Designing a nanobody against ribosomal protein L17

The target is 50S ribosomal protein L17 from an unclassified Candidatus Bipolaricaulota bacterium.

Target sequence: MDHKTKGWNLAKSSHQKQIVANLVKGLIKNGKVDTTVAKAKEASRFADRMVTLAKKGDESARRRSFSFLNDKEAVTTLFENLGERYEDRQGGYTRVLRLPPRKGDGAEMARLTFVENQ

Starting nanobody, numbered sequentially: QVQLVESGGGSVQAGGSLRLSCAASGQDSDILIMGWFRQAPGKEREGVAALNVDDGNTYYADSVKGRFTVSLDNAKNTVYLQMNSLKPEDTALYYCAAVTDVKSGTVGEKDVDYWGQGTQVTVSA

This is the structural model for those sequences.
């Protein structure tokens, strides 16, 4: 056997993961967050994943959510409010809405929100 | 119980591209990491690429960095492996793999909870 492993060696997330996690926390706490279109789409994917964990509702799912969010208040809101809110929906829990370009640099902007319960 | 179904394998000439897919079904919300191992004839099975579905962190083997990209479609619970600039050395049986818990820093084949059946990739000179 050589001196190197043949498995997956996943390192801890980069600084960019922390930026996305902060956007998802803001979304959970405030119901919306405004950012660039690219960041909103990325945060949307992880926010949908967090709602999926909240719908599972078990302790393992809660620990996984805390590992990403690192914020007890956000995890509590996620599990106590959002999991039940979307119990009957399968995916697509967030929506990216285009906003006018940001003045100054003209950046493409978006609002990330949770979809309304039907 | 999770079921993994691979697709997208086949034969291609060196320099070509293929895209592998692995769809997860069953209790797939239990999955933490999804990815790919491969095994060439007479060789040990080796990790190729993987993605943590909670935080998006990825792994790539040195032999495939810059050529392969792993990605996830949350809506379909499907992981993809985009393989570009393929070489004959990439010829192998590619297995989708999924892990529900991480017990140590490296996920070896014995740590994998669910395996796909494998899809053949053949790269001719």
């Amino acid at each position: 056997m050589d001196h190197k492993t043949k498995g997956w060696n996943l390192a801890k997330s980069s600084h960019q993961k922390q930026i996305v996690a902060n956007l998802v926390k803001g979304l959970i706490k405030n119901g919306k967050v405004d950012t660039t279109v690219a960041k909103a789409k990325e945060a949307s994917r992880f926010a949908d994943r967090m709602v999926t964990l909240a719908k599972k509702g078990d302790e393992s799912a809660r620990r996984r959510s805390f590992s990403f969010l690192n914020d007890k208040e956000a995890v509590t809101t996620l599990f106590e409010n959002l999991g039940e809110r979307y119990e009957d929906r399968q995916g697509g829990y967030t929506r990216v809405l285009r906003l006018p370009p940001r003045k100054g640099d003209g950046a493409e902007m978006a609002r990330l929100t949770f979809v309304e319960n039907q | 119980q999770v079921q993994l179904v691979e697709s997208g394998g086949g034969s291609v000439q060196a320099g070509g591209s293929l895209r592998l897919s692995c769809a997860a079904s069953g209790q797939d919300s239990d999955i933490l990491i999804m990815g790919w191992f491969r095994q060439a004839p007479g060789k040990e099975r080796e990790g190729v690429a993987a993605l943590n579905v909670d935080d998006g962190n990825t792994y790539y083997a040195d032999s495939v960095k810059g050529r392969f990209t792993v990605s996830l479609d949350n809506a379909k619970n499907t992981v993809y492996l985009q393989m570009n600039s393929l070489k004959p050395e990439d010829t192998a049986l590619y297995y989708c793999a999924a892990v529900t818990d991480v017990k140590s820093g490296t996920v070896g084949e014995k740590d994998v909870d669910y395996w796909g059946q494998g899809t053949q990739v053949t790269v001719s000179a």

All structures and binding effects here are computed; none are measured.

Q: What do leucine in place of the nanobody's Asp30, phenylalanine in place of Ile31, lysine in place of Asn57 and glutamate in place of Gly108 do?

A: Predicted binding is essentially unchanged, so the starting design remains the current lead. In CDR1, Leu30 trades a salt bridge to the target's Lys56 for nonpolar contacts around Leu53. In CDR2, Lys57 leaves target Leu10 for Ser13. Gains and losses may cancel.

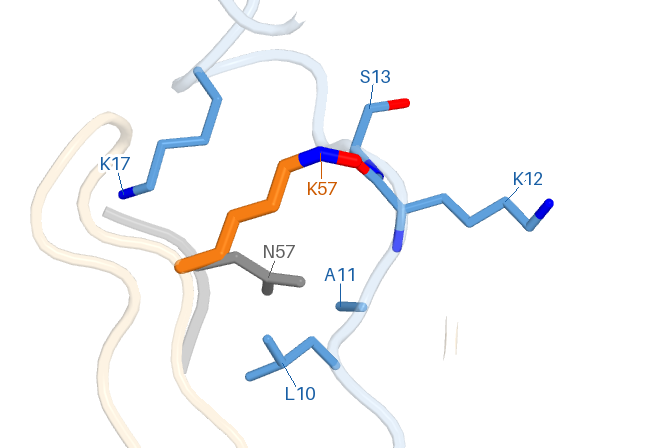
Lysine in place of Asn57 near target Leu10 and Ser13, with the old side chain gray, the new one orange and target residues blue. The close-ups each come from a single predicted structure, whose polar contacts are dashed; some don't hold up in repeat predictions, and the text doesn't count them.

Q: What about proline in place of Ser29, phenylalanine in place of Ile31 and isoleucine in place of Val107?

A: This candidate is predicted to stabilize the complex and becomes the current lead. Pro29 loses a backbone hydrogen bond to the target's Arg64, but Phe31's backbone adds one to Arg49, and Asp30 gains salt bridges to both arginines, a plausible benefit. In CDR3, Ile107 holds target Trp8 as valine did.

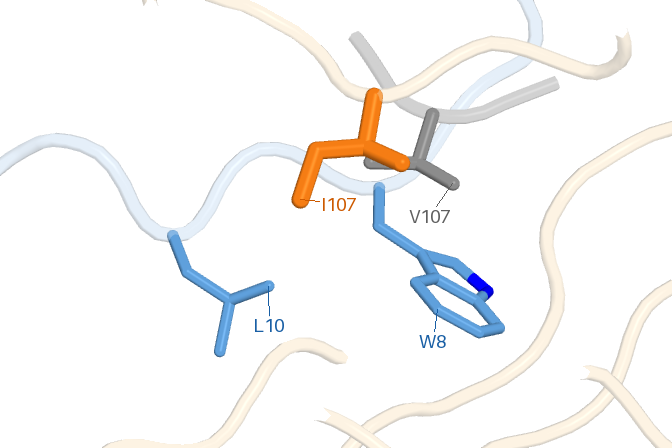
Isoleucine in place of Val107, beside target Trp8 and Leu10.

Q: How does the lead respond to serine in place of Gln27, asparagine in place of Asp30 and tryptophan in place of Glu109?

A: Expected affinity stays about level, and the lead stands. Asn30 gives up three salt bridges but hydrogen-bonds to the target's Arg49. Trp109 reaches target His3, perhaps compensating, while position 27 remains out of steady contact.

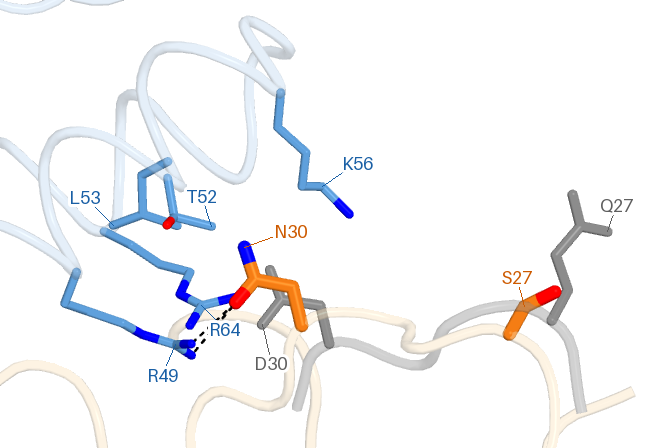
Asparagine in place of Asp30 and serine in place of Gln27, with target Arg49, Lys56 and Arg64.

Q: What follows from aspartate in place of both Gly105 and Gly108, with asparagine in place of Thr106?

A: The calculation disfavors this candidate. Asp105 gains a backbone hydrogen bond to the target's Leu10, but Asn106 loses threonine's contacts with Lys4 and Gly7, and the nanobody's Tyr59 no longer bonds to Gly7. A looser hold on this target loop may be the cost.

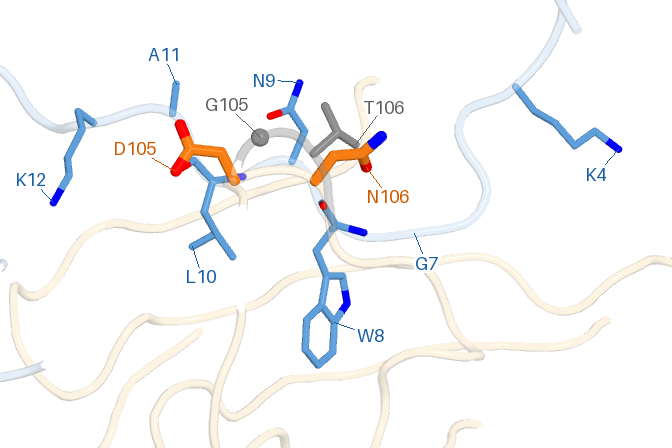
Asparagine in place of Thr106 and aspartate in place of Gly105, along target Lys4 and Gly7 to Lys12.

Q: And leucine in place of both Asp30 and Asp101, with tyrosine in place of Gly108?

A: These mutations are predicted to diminish binding. The nanobody shifts, and Leu101 swaps a salt bridge to the target's Arg63 for a hydrophobic patch of Phe46, Met50, Leu53 and Phe68. That suits leucine, but may not repay the lost salt bridges, since Leu30 and Tyr108 only graze the target.

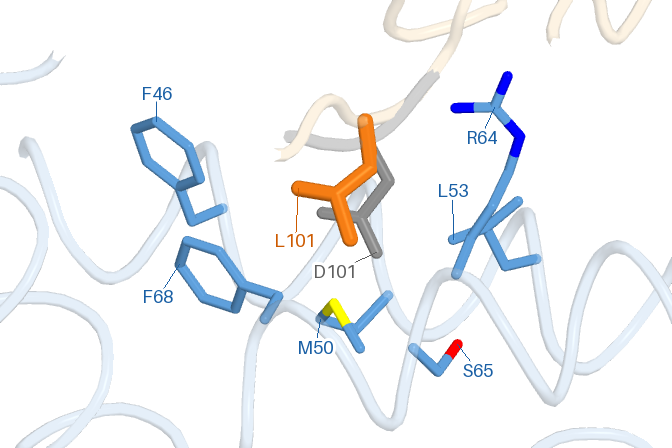
Leucine in place of Asp101 near target Phe46, Met50, Leu53 and Phe68, with the old binder overlaid on the new pose.

Q: What comes of glycine in place of Ala50, leucine in place of Asn57 and glutamate in place of Asp101?

A: They are predicted to destabilize the complex severely, leaving no reliable binding arrangement. Glycine removes the methyl group that lay against the target's Trp8, and glutamate lengthens the side chain paired with Arg63. Asn57 had only light contacts. Blame cannot be assigned.

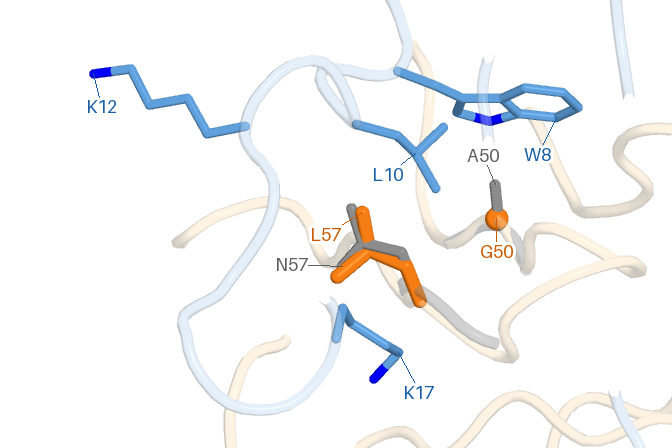
Leucine in place of Asn57 and glycine in place of Ala50, overlaid on the earlier pose near target Trp8 and Leu10.

Q: How does a candidate fare with tryptophan in place of both Phe31 and Ile107, tyrosine in place of Asp54 and glutamine in place of Asp111?

A: Affinity is expected to fall sharply, and the modelled placement is uncertain. Tyrosine cannot keep Asp54's salt bridges to the target's Arg49 and Arg64, and tryptophan at 107 may crowd target Trp8.

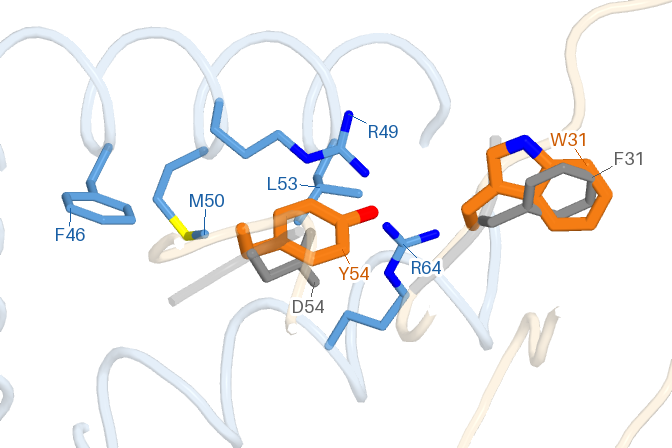
Tyrosine in place of Asp54 and tryptophan in place of Phe31, overlaid on the earlier pose near target Arg49 and Arg64.

Q: What about leucine in place of Asp30, serine in place of Asn57 and phenylalanine in place of Asp101?

A: The calculation strongly disfavors them and settles on no dependable complex. The two aspartates paired with the target's Arg49, Lys56, Arg63 and Arg64, and nothing evidently makes up for their removal.

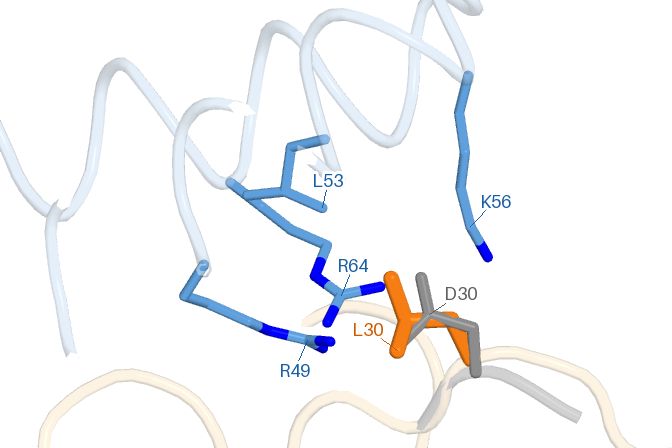
Leucine in place of Asp30, overlaid on the earlier pose near target Arg49, Lys56 and Arg64.

Q: What happens with leucine in place of Gly35, valine in place of Asp55 and tryptophan in place of Asp101?

A: Predicted binding diminishes greatly, with no trustworthy fit. Gly35 lies close to the target's Trp8, where a side chain may lack room. Asp55's contact with target Phe68 is altered too, and tryptophan cannot form Asp101's salt bridge.

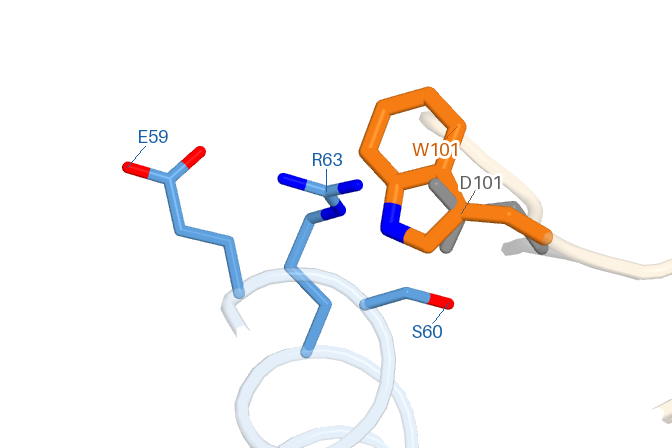
Tryptophan in place of Asp101, overlaid on the earlier pose near target Glu59, Ser60 and Arg63.

Q: And valine in place of Asp55, tryptophan in place of Asn57 and leucine in place of Tyr59?

A: This set is predicted to destabilize the complex heavily, and its position is unresolved. Tyr59 lay along the target's Gly7 to Leu10 and hydrogen-bonded to Gly7. Leucine lacks both its ring and its hydroxyl, one possible cause.

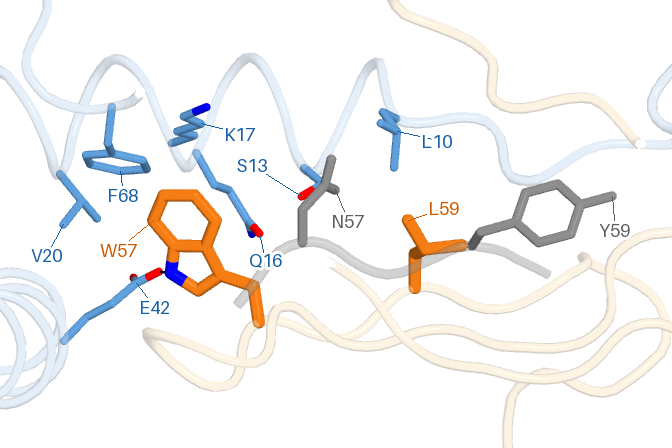
Tryptophan in place of Asn57 and leucine in place of Tyr59, with target Leu10, Lys17 and Phe68.

Q: What do serine in place of both Asp30 and Gly108, and glutamate in place of Asp111, do?

A: They are expected to reduce affinity. Ser30 merely brushes the target's Arg49, where aspartate made several salt bridges. That is the likeliest cause, as positions 108 and 111 have little or no contact before or after.

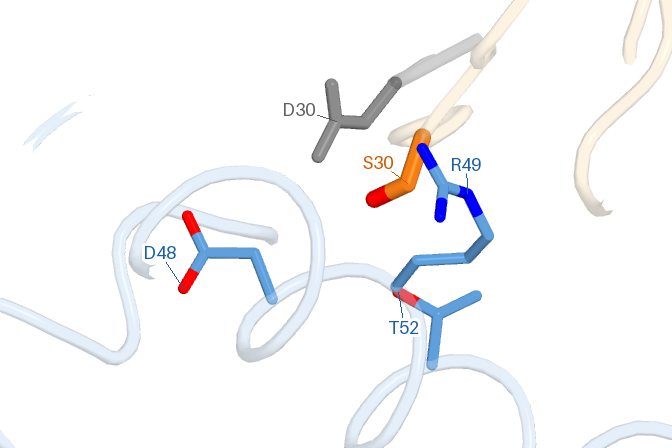
Serine in place of Asp30 near target Asp48, Arg49 and Thr52, with the old binder overlaid on the new pose.

Q: What about isoleucine in place of Thr100, leucine in place of Thr106 and valine in place of Ile107?

A: This candidate is disfavored by the calculation. Ile100 makes scant contact, Leu106 trades the target's Gly7 for Asn9, and Val107 still holds Trp8. These changes explain little, though the nanobody's Val102 also loses contact with target Arg63 and Arg64.

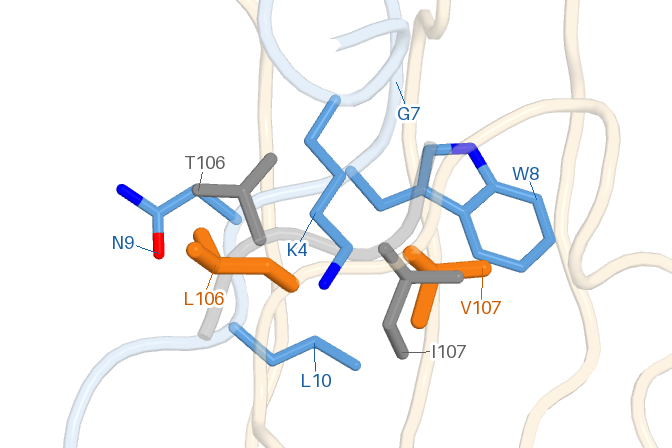
Leucine in place of Thr106 and valine in place of Ile107, beside target Lys4, Trp8 and Asn9.

Q: What results from asparagine in place of both Asp30 and Thr106, with methionine in place of Asp101?

A: The trio is predicted to boost binding greatly and becomes the current lead. The nanobody shifts, and Met101 leaves the target's Arg63 to nestle among Phe46, Arg49, Met50, Leu53 and Phe68. Asn30 hydrogen-bonds to Arg45 and Arg49, while Asn106 makes little contact.

Leucine reached the same patch in a disfavored candidate, so filling it is not enough. Methionine's flexibility may help, as may having asparagine rather than leucine at 30, but neither is tested alone.

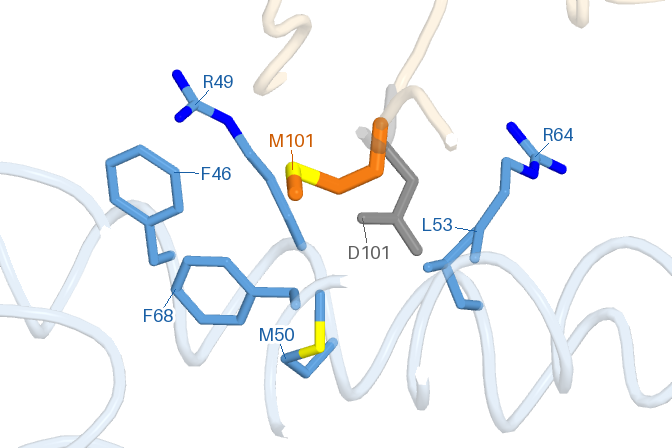
Methionine in place of Asp101 near target Phe46, Met50, Leu53 and Phe68, with the old binder overlaid on the new pose.

Q: How does this lead take asparagine in place of Phe31, arginine in place of Lys103 and histidine in place of Ser104?

A: Expected affinity drops steeply, and no convincing arrangement emerges. Phe31 and Lys103 bonded to the target's Arg49 and Ser67 through their backbones, and Ser104 had no steady partner, so contacts do not explain the result.

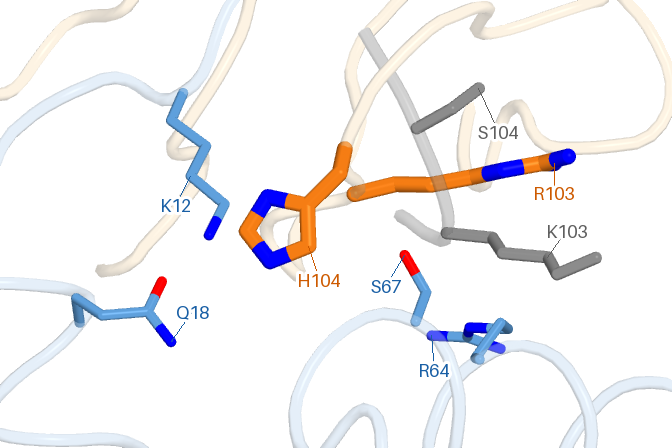
Arginine in place of Lys103 and histidine in place of Ser104, near target Lys12, Arg64 and Ser67.

Q: What about methionine in place of Gly35, leucine in place of Asn106, proline in place of Ile107 and asparagine in place of Asp113?

A: The calculation strongly disfavors this candidate and cannot place it reliably. Proline lacks an amide hydrogen and may break the backbone pairing with the target's Trp8, which Met35 could also crowd. Asn113 cannot keep aspartate's salt bridges to target Lys56 and Arg64.

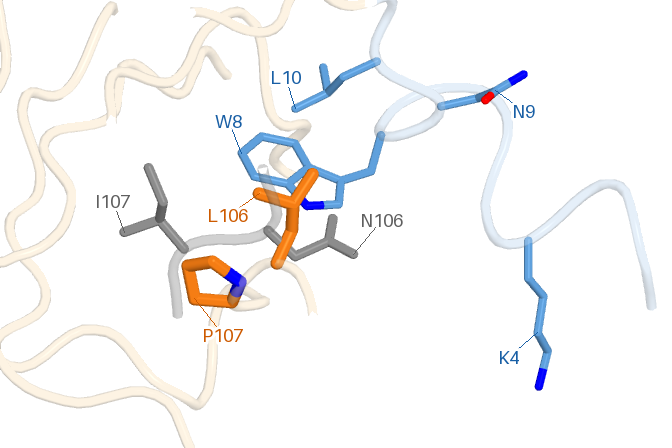
Leucine in place of Asn106 and proline in place of Ile107, near target Trp8, Asn9 and Leu10.

Q: What do valine in place of Thr100 and aspartate in place of both Lys103 and Gly105 do?

A: They are expected to enhance affinity, giving a new current lead. Val100 keeps threonine's contacts with the target's Arg49, Thr52 and Leu53. Asp103 trades a bond to Ser67 for contact with Arg64, and Asp105 adds a hydrogen bond to Lys12's backbone. Negative charge plausibly suits this basic surface, though Asp105 also appeared in a disfavored candidate.

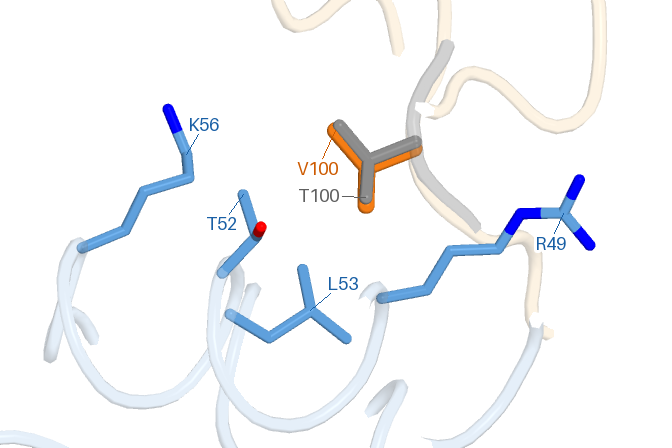
Valine in place of Thr100, beside target Arg49, Thr52, Leu53 and Lys56.

Q: And alanine in place of Val99, valine in place of Ile107, and aspartate in place of both Val102 and Gly108?

A: The mutations are predicted to stabilize the complex further and are kept. Asp102 exchanges contact with the target's Lys12 for a salt bridge to Lys17, a plausible source of the gain. Val107 preserves the hold on Trp8, while Ala99 and Asp108 hardly engage the target.

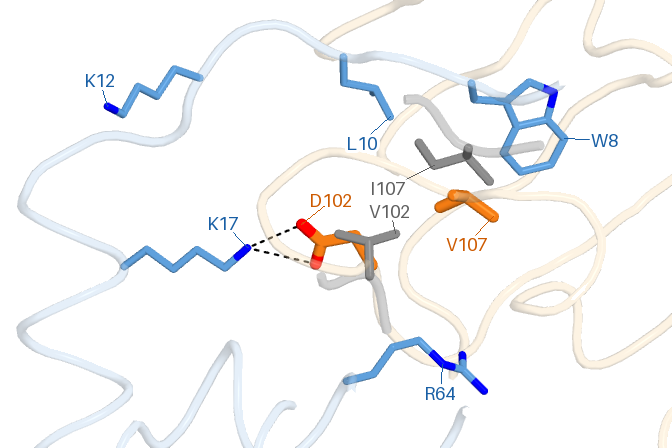
Valine in place of Ile107 and aspartate in place of Val102, with target Trp8, Lys12 and Lys17.

This last candidate is the best overall, with predicted binding far stronger than the starting nanobody's.

Final sequence: QVQLVESGGGSVQAGGSLRLSCAASGQDPNFLIMGWFRQAPGKEREGVAALNVDDGNTYYADSVKGRFTVSLDNAKNTVYLQMNSLKPEDTALYYCAAAVMDDSDNVDEKDVDYWGQGTQVTVSA

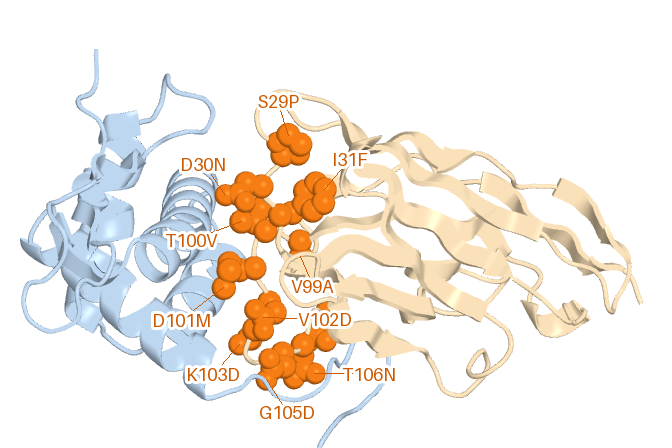
The final complex, target pale blue and nanobody pale orange, with side chains that differ from the start as orange spheres.

The predictions favor surrounding the target's Trp8 with the nanobody's Ile33, Phe37, Ala50, Tyr59 and Ala97, plus valine or isoleucine at 107 with its backbone pairing intact. They favor methionine at 101 in the hydrophobic patch around target Phe46, with Val100 alongside and Asn30 hydrogen-bonding nearby. Aspartates at 54, 102, 103, 105, 111 and 113 meet the target's Lys17, Arg45, Arg49, Lys56, Arg63 and Arg64.

The calculation disfavors candidates with bulk at 35, aromatics at 101, tryptophan or proline at 107, or loss of Ala50, Asp54, Tyr59 or Asp113. Because mutations always came in groups, these warnings apply to combinations and remain tentative for any single residue.